The antibody Fv studied here covered a largely helical surface of DRJ99_01250, an archaeal DNA-binding protein. This surface ran from an acidic stretch of helix, across a hydrophobic patch, to a loop with backbone groups available for hydrogen bonding. All structures and outcomes below were computed, with no binding experiments behind them.

Target sequence: MEDDELEELRRKKLQQLQQSAEEEKALEEAVAREEFERQKRMILRAILTSEARNRLARIKLARPEVAESIENQLILLAQSGKIREKITDEQLRIIISKIMPKKKDFKIRRGGLY

Starting Fv: VH: EVQLVQSGAEVKKPGESLKISCKGSGYTFTKYAIGWVRQMPGKGLEWMGIINPGDSDTRYSPSFQGQVTISADKSISTAYLQWSSLKASDTAMYYCARLVSSIGLLGNFLYWGQGTLVTVSS VL: QSVLTQPPSVSGAPGQRVTISCTGSSSNSIEIFIFHWYQQLPGTAPKLLIYGNDNRASGVPDRFSGSKSGTSASLAITGLQSEDEADYYCQSWDYSLGLLVFGGGTKLTVL

Co-folded model of the target and the binder:
Amino acid sequence: MEDDELEELRRKKLQQLQQSAEEEKALEEAVAREEFERQKRMILRAILTSEARNRLARIKLARPEVAESIENQLILLAQSGKIREKITDEQLRIIISKIMPKKKDFKIRRGGLY
Amino acid sequence: EVQLVQSGAEVKKPGESLKISCKGSGYTFTKYAIGWVRQMPGKGLEWMGIINPGDSDTRYSPSFQGQVTISADKSISTAYLQWSSLKASDTAMYYCARLVSSIGLLGNFLYWGQGTLVTVSS
Amino acid sequence: QSVLTQPPSVSGAPGQRVTISCTGSSSNSIEIFIFHWYQQLPGTAPKLLIYGNDNRASGVPDRFSGSKSGTSASLAITGLQSEDEADYYCQSWDYSLGLLVFGGGTKLTVL
């Protein structure tokens, strides 16, 4: 009986330590995601016109996963060093159509490309 | 607790190879990019390159492209910086540092390793 | 290698305010500069102070502050203390070159 009680106390303590470690890891990942999203918003504000940001906001309300994919592609484009001016609403529509050709899939030929 | 623990100091001769390590703990290793930073004696910080351990995507500063190899072994949560042939000019402190995300775009370094001093002398 | 320009040194007396500048350059019309600041105490690894231009990292006293104007950033330290004597680095992603860049560093001396 005393040995059974000690076994239960050890098992409960081990379970508490496991749960605490899992919670700490999850919290750290949530903090990292929030920091990433904060910096992403700063970059998107710098590379998009207000009208383009409004379009993206409407997409985010309707289809958040689609909006996140578009946002990440815009961040990668910015990171390449090729953006010279803010992306207008019209340009954003073109970029979205290239990322997501599901409704209208028009092949766009680039000069000199194979 | 998030920690980056680097391998110990190295004393080498020109022409020798070297691989130094940076072991991450206290977080999901594949979720965050690892950067390498050189600091020559009495000088500032220089970005060498970055690796996303989840897909092994690696980017180098032009000054270091072809001079070093950055790699990772995600099974042991470890990033590496490697030279095939050391030069005396490689004498420096080398830091690993963790970025805020695996995408690597938003390059602030929140967590730093303790540094690895590499001395290369004849 | 650095395209971020910092003064090599600054100094101030205890209790005073100092600022450290960091200036980037850009060859395009988009000014995408997001500045981060690091403190390096003698013999130690760098420590993040300010991220995203003006946000203090966890545990950093509010006497440290960051700001940005165009392509320039400023780190301000008020109520200067002897333990603030260190090297300070700005850092950004250079969106025109597609590279991560550190400034040359600024040595702060407390008189």

Residues are numbered sequentially along each chain, not by an antibody convention. Initially, CDR-H3 lay against target Phe36, Gln39, Lys40 and Ile43, while CDR-L1 followed the target loop from Ile83 to Lys86. CDR-H3 and CDR-L3 converged on target Gln79. Each design was made from the best one so far, called the parent, which was replaced only when outperformed.

## Design 1: CDR-H3 and CDR-L3

Heavy-chain L105T and light-chain W93L changed two residues that rested against target Gln79, the tryptophan also hydrogen-bonding to its backbone. Placed in the starting Fv, the pair seemed highly unfavorable to predicted binding. No reliable binding geometry emerged. The smaller side chains probably covered the glutamine less well, and leucine could not replace the indole hydrogen bond.

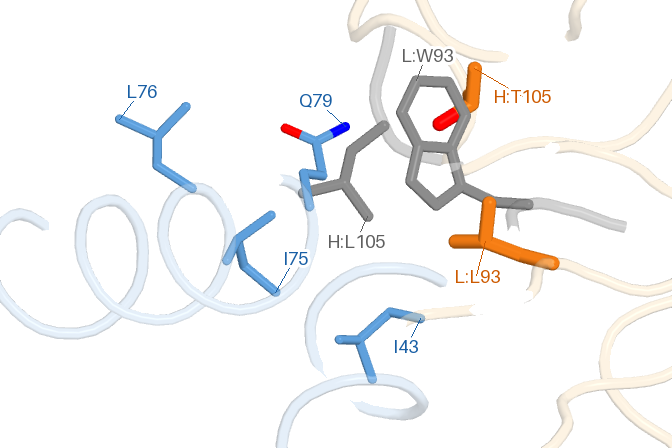
Heavy-chain L105T and light-chain W93L near target Ile43, Ile75 and Gln79, with old side chains gray, new ones orange and target residues blue. Here and below, any dashes link polar atoms that lie close in one sampled model; a bond that most other predictions lack is treated as absent in the text.

## Design 2: CDR-H3 and CDR-L1

Heavy-chain L105I and G107L were combined with light-chain S29W. The old leucine contacted target Gln79, the glycine grazed target Gln39, and the serine hydrogen-bonded to the backbone of target Arg84. In the model, these mutations appeared to leave the Fv better at binding, and it became the parent.

The Fv shifted, giving up heavy-chain contacts with target Glu28, Glu29 and Ala32. Heavy-chain Ile105 settled against target Phe36, Gln39, Lys40 and Ile75, and its backbone hydrogen-bonded to target Gln79, which heavy-chain Leu107 now covered. Light-chain Trp29 lay along target Ile83 to Lys86, hydrogen-bonding to the loop's backbone. Greater nonpolar burial plausibly helped, although no single mutation could be credited.

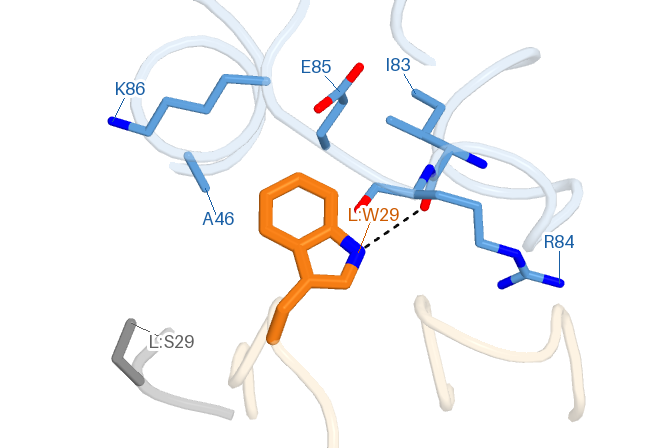
Light-chain S29W beside target Ile83 to Lys86, with the old binder superimposed on the new pose.

## Design 3: CDR-H3 and CDR-L2

Heavy-chain L107E replaced the leucine on target Gln79, and light-chain G52H replaced a glycine skimming target Glu35, Arg38 and Gln39. The model suggested that they severely hindered recognition. The complex was too uncertain to inspect, but burying a carboxylate or crowding the helix with histidine could have been costly.

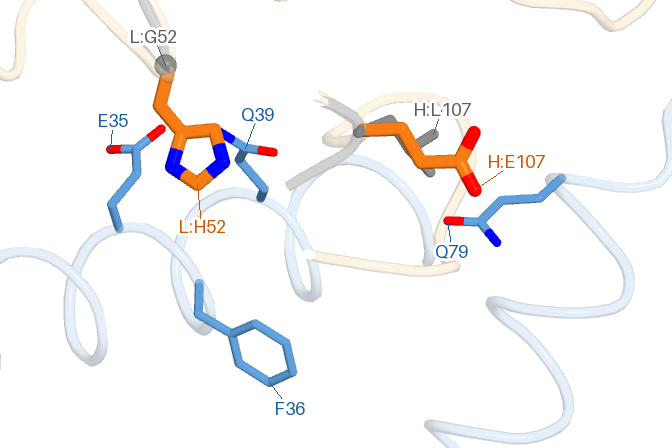
Light-chain G52H and heavy-chain L107E, overlaid on the parent's pose near target Glu35, Gln39 and Gln79.

## Design 4: Glycines in CDR-H3

Heavy-chain I103G and L107G removed side chains touching target Phe36 and Gln79, respectively. With the parent as baseline, they lowered predicted affinity. The Fv could not be placed with confidence. Glycine presumably sacrificed hydrophobic contact and made the loop harder to order.

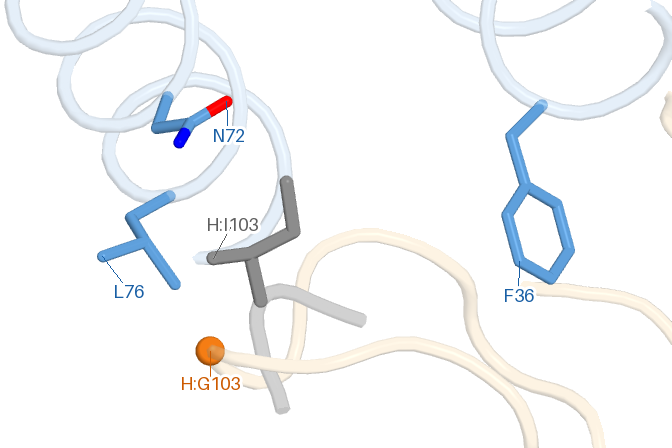
Heavy-chain I103G near target Phe36, Asn72 and Leu76.

## Design 5: Aromatics in CDR-H3

Heavy-chain V100W and S102F enlarged residues that had no consistent target contact in the parent. The variant was predicted to associate about as readily as the parent, and was not kept. The tryptophan reached target Ala32 and the phenylalanine brushed target Arg110, while heavy-chain Ile105 lost its hydrogen bond to target Gln79. Small gains and losses may have cancelled.

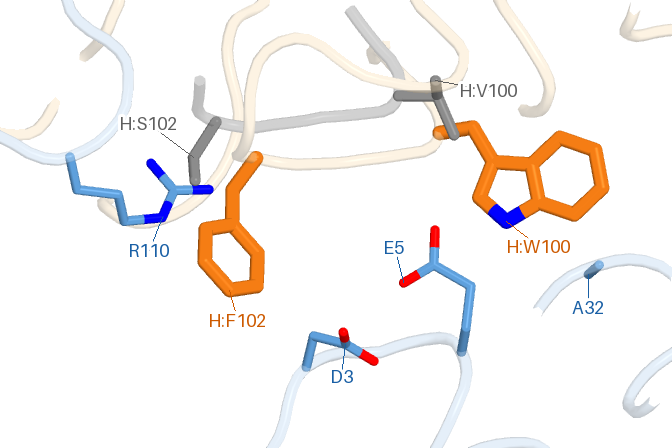
Heavy-chain S102F and V100W with target Asp3, Glu5, Ala32 and Arg110.

## Design 6: Along CDR-H3

Heavy-chain L99D, S102F and N108E also altered residues without a steady hold on the target. The computed outcome was a large loss of binding, with no dependable structure. Since S102F had been tolerated in design 5, suspicion fell on the new carboxylates, which might have disturbed the loop or repelled the acidic target helix.

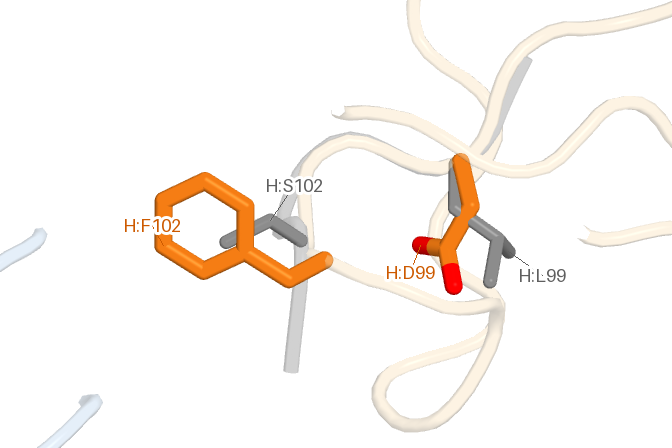
Heavy-chain S102F and L99D overlaid on the parent's pose, with no target residue close enough to draw.

## Design 7: CDR-H3 and CDR-L3

Heavy-chain G104Y accompanied light-chain S96D and G98S. Both glycines lightly touched target Gln79, and the serine's backbone hydrogen-bonded to target Arg84. In the parent, these mutations seemed strongly unfavorable to modelled binding. The new contacts were unresolved. Either glycine may have allowed a tight turn or close approach that a side chain obstructed.

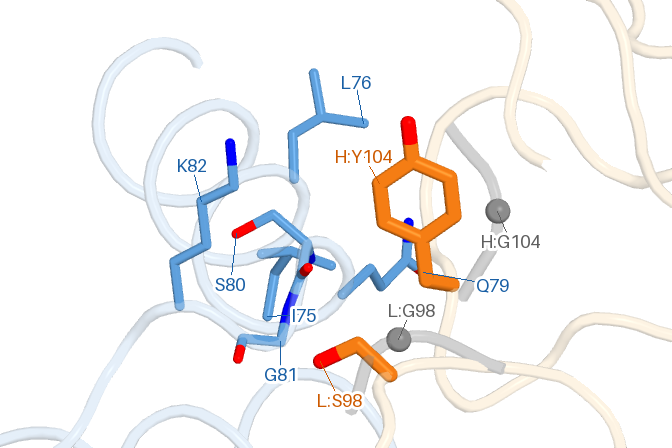
Heavy-chain G104Y and light-chain G98S, overlaid on the parent's pose near target Leu76 and Gln79 to Lys82.

## Design 8: CDR-H3 and CDR-L2

Heavy-chain S101Y changed a residue grazing target Phe36, while light-chain G52A and N55E changed two grazing target Glu35. The modelled Fv appeared far worse at binding and had no well-defined position. Repulsion between the new glutamate and target Glu35 was one plausible cause, and added bulk at the other sites another.

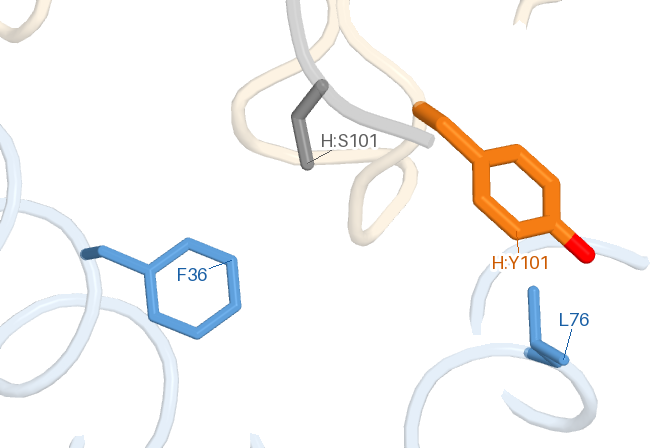
Heavy-chain S101Y overlaid on the parent's pose near target Phe36 and Leu76.

## Design 9: CDR-H3 and CDR-L1

Heavy-chain G104K, beside target Gln79, joined light-chain I32D and I34M. Light-chain Ile32 had contacted target Ile43 and Ala46, and light-chain Ile34 had contacted target Gln39 and Met42. The model suggested greatly impaired recognition and gave no trustworthy complex. Aspartate probably suited the hydrophobic patch poorly, since a charge shedding water there would gain little in return, but its effect was not isolated.

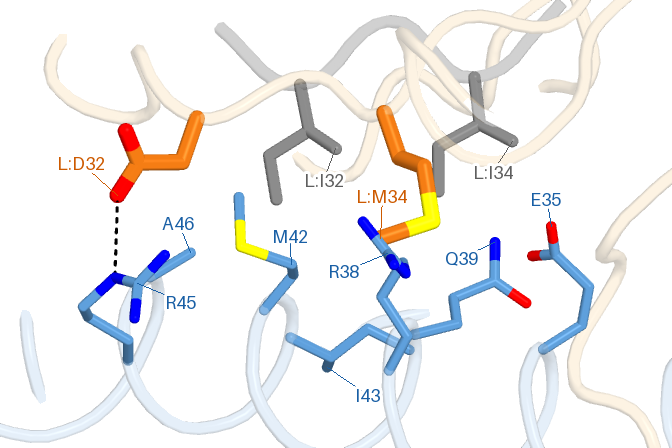
Light-chain I34M and I32D near target Gln39, Met42, Ile43 and Ala46.

## Design 10: CDR-H3 and the CDR-L2 region

Heavy-chain G104Y was combined with light-chain Y51N and D54E. The glycine bordered target Gln79, the framework tyrosine brushed target Val31 and Ala32, and the aspartate lay near target Glu35. Predicted affinity fell far below the parent's, and the geometry was uncertain. Glutamate retained the like-charge pairing, so losing the glycine or the tyrosine ring seemed the likelier cause.

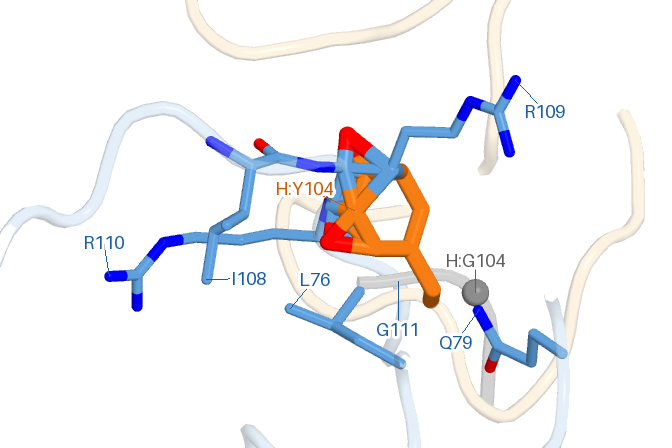
Heavy-chain G104Y near target Leu76, Gln79 and Ile108 to Gly111.

## Design 11: Nonpolar positions in both chains

Heavy-chain L106S replaced a leucine lying on target Gln39. Light-chain I32L altered the contact with target Ile43 and Ala46, and light-chain Y51F the ring near target Val31 and Ala32. The variant was expected to associate much less readily than the parent. No convincing complex formed in the model. Serine's loss of nonpolar surface was a likely contributor, though the conservative changes could also have mattered.

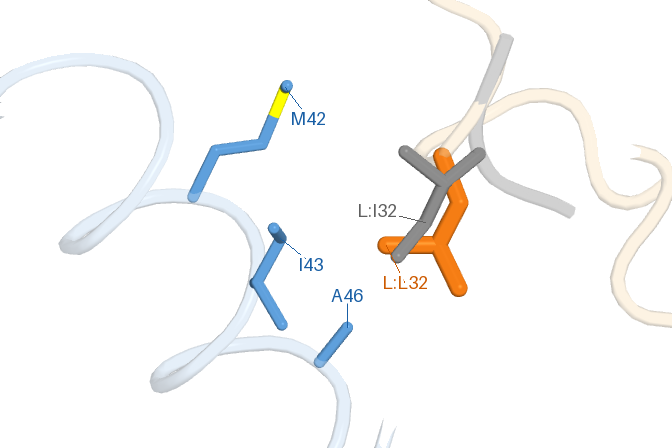
Light-chain I32L overlaid on the parent's pose near target Met42, Ile43 and Ala46.

## Design 12: CDR-H3 and CDR-L2

Heavy-chain L106F and light-chain G52N changed two neighbors of target Gln39, the leucine in close contact and the glycine in marginal contact. The predicted outcome was a loss of binding. The phenylalanine met target Gln39 and Ile43, and the asparagine only skimmed the helix, while heavy-chain Ile105 lost its contact with target Ile75 and its hydrogen bond to target Gln79. Extra bulk may have unseated this neighboring residue.

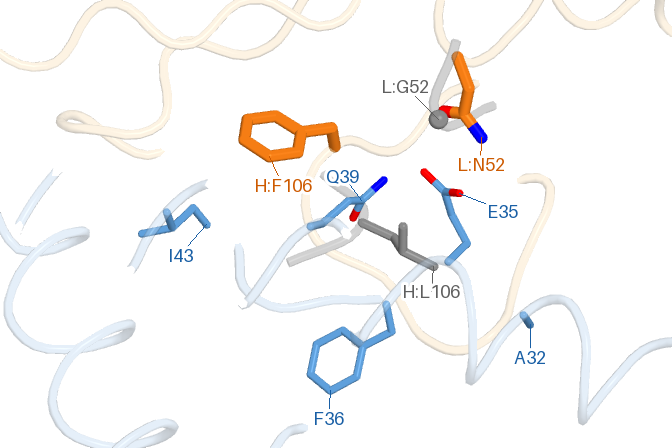
Heavy-chain L106F and light-chain G52N near target Glu35, Phe36, Gln39 and Ile43.

## Design 13: CDR-L2 and CDR-L3

Light-chain N55D changed a residue just reaching target Glu35, and light-chain L97S one just reaching target Ser80 and Gly81. Together they seemed very unfavorable to predicted binding. No contacts could be assigned, but as in design 8, an acid beside target Glu35 suggested repulsion.

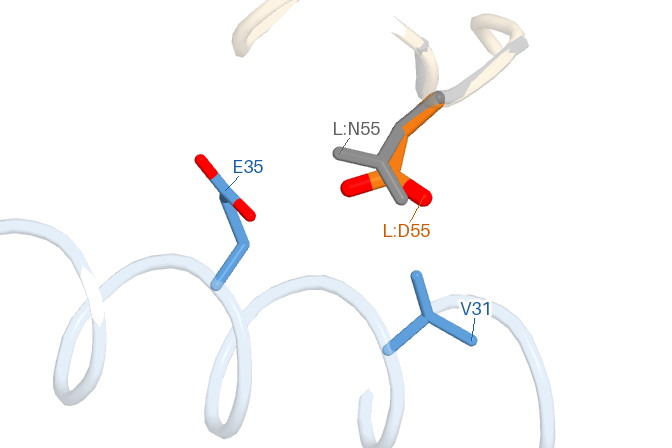
Light-chain N55D overlaid on the parent's pose near target Val31 and Glu35.

## Design 14: CDR-H3 and CDR-L2

Heavy-chain L107F replaced the leucine on target Gln79, and light-chain S58T a serine grazing target Glu28. In the model, they appeared to leave the Fv worse at binding. The phenylalanine still covered target Gln79, and the threonine gained a hydrogen bond to target Glu28. Heavy-chain Ile105 lost its backbone hydrogen bond, but design 5 had tolerated that, so the contacts did not explain the decline.

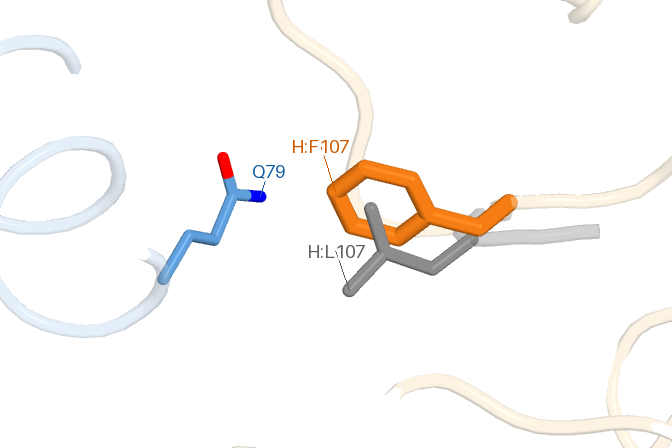
Heavy-chain L107F beside target Gln79.

## Design 15: CDR-H3, CDR-L1 and CDR-L3

Heavy-chain I105W changed the residue set among target Phe36, Gln39, Lys40 and Ile75. Light-chain I34V shortened the side chain on target Gln39 and Met42, and light-chain Y95R replaced the ring on target Ile43, Ala78 and Gln79. The model suggested sharply reduced recognition, without a credible bound arrangement. Overfilling one site, underfilling another and charging a third could each have contributed.

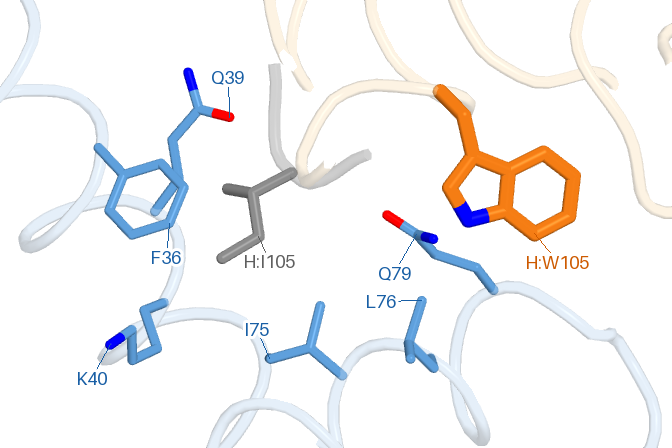
Heavy-chain I105W overlaid on the parent's pose among target Phe36, Gln39, Lys40 and Ile75.

## Design 16: The light-chain loops

Light-chain I32T and Y95F changed two residues against target Ile43, while light-chain S58D changed the serine near target Glu28. Relative to the parent, computed affinity dropped steeply, and the interface was ill-defined. Possible causes included a more polar residue on the hydrophobic patch, an acid facing an acid, and the missing tyrosine hydroxyl.

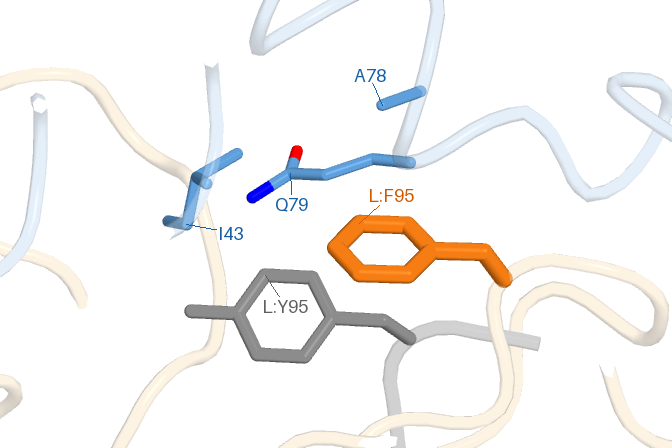
Light-chain Y95F near target Ile43, Ala78 and Gln79.

## Design 17: CDR-H3 and CDR-L2

Heavy-chain V100W replaced a valine with no consistent target contact, and light-chain N55R the asparagine grazing target Glu35. The variant was predicted to associate far more readily than the parent, and replaced it.

The tryptophan spread across target Val31, Ala32 and Glu35. The arginine lay against target Arg38 despite their like charges, and light-chain Gly52 gained a backbone hydrogen bond to that residue. Heavy-chain Ile105 again lost its bond to target Gln79. Arginines can stack when nearby acids offset their charge, as light-chain Asp54, salt-bridged to target Arg38, may have done. V100W had brought no gain alongside S102F, which hinted at a role for N55R or for the combination, but neither was tested alone.

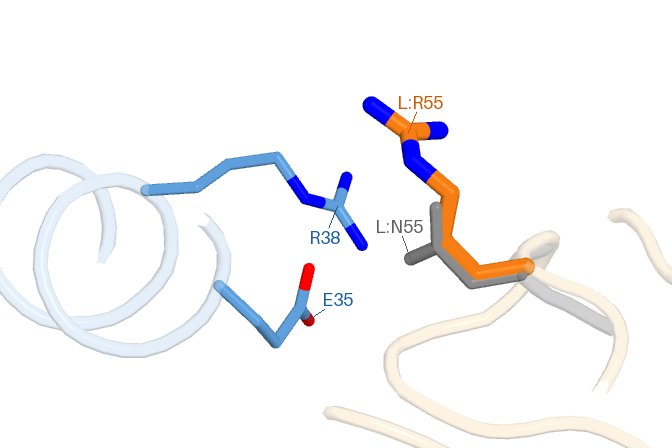
Light-chain N55R near target Glu35 and Arg38, with the old binder superimposed on the new pose.

## What the predictions favored

Design 17 was the best overall, far ahead of the start in predicted binding, although its interface was modelled with only moderate confidence. It carried heavy-chain V100W, L105I and G107L and light-chain S29W and N55R.

Final Fv: VH: EVQLVQSGAEVKKPGESLKISCKGSGYTFTKYAIGWVRQMPGKGLEWMGIINPGDSDTRYSPSFQGQVTISADKSISTAYLQWSSLKASDTAMYYCARLWSSIGILLNFLYWGQGTLVTVSS VL: QSVLTQPPSVSGAPGQRVTISCTGSSSNWIEIFIFHWYQQLPGTAPKLLIYGNDRRASGVPDRFSGSKSGTSASLAITGLQSEDEADYYCQSWDYSLGLLVFGGGTKLTVL

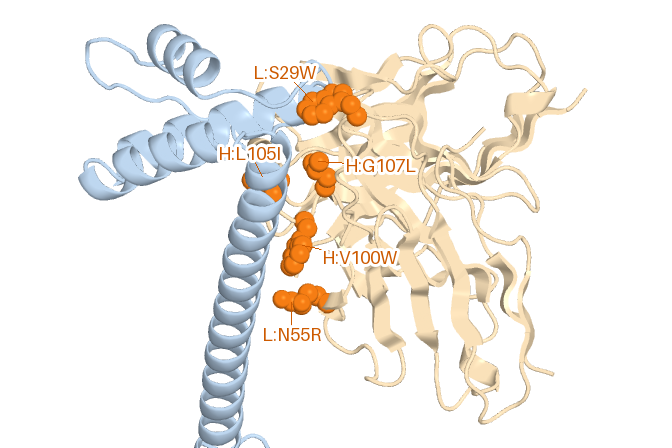
The final complex, with the target pale blue, the binder pale orange and side chains that differ from the start as orange spheres.

The predictions favored an aliphatic center, with heavy-chain Ile103, Ile105 and Leu106 around target Phe36 and light-chain Ile32 and Ile34 on target Ile43. Heavy-chain Leu107 and the aromatic light-chain Trp93 and Tyr95 enclosed target Gln79. Large side chains suited the edges: light-chain Trp29 on the target loop, heavy-chain Trp100 on the acidic helix, and light-chain Arg55 against target Arg38.

Designs fared worse in the model when they shrank, enlarged or charged the central residues, put acids near target Glu28 or Glu35, or replaced heavy-chain Gly104 or light-chain Gly52. Because mutations always came in groups, these preferences remained inferences. Overall, the predictions favored preserving a closely fitted nonpolar center and its neighboring glycines while extending contact at the rim.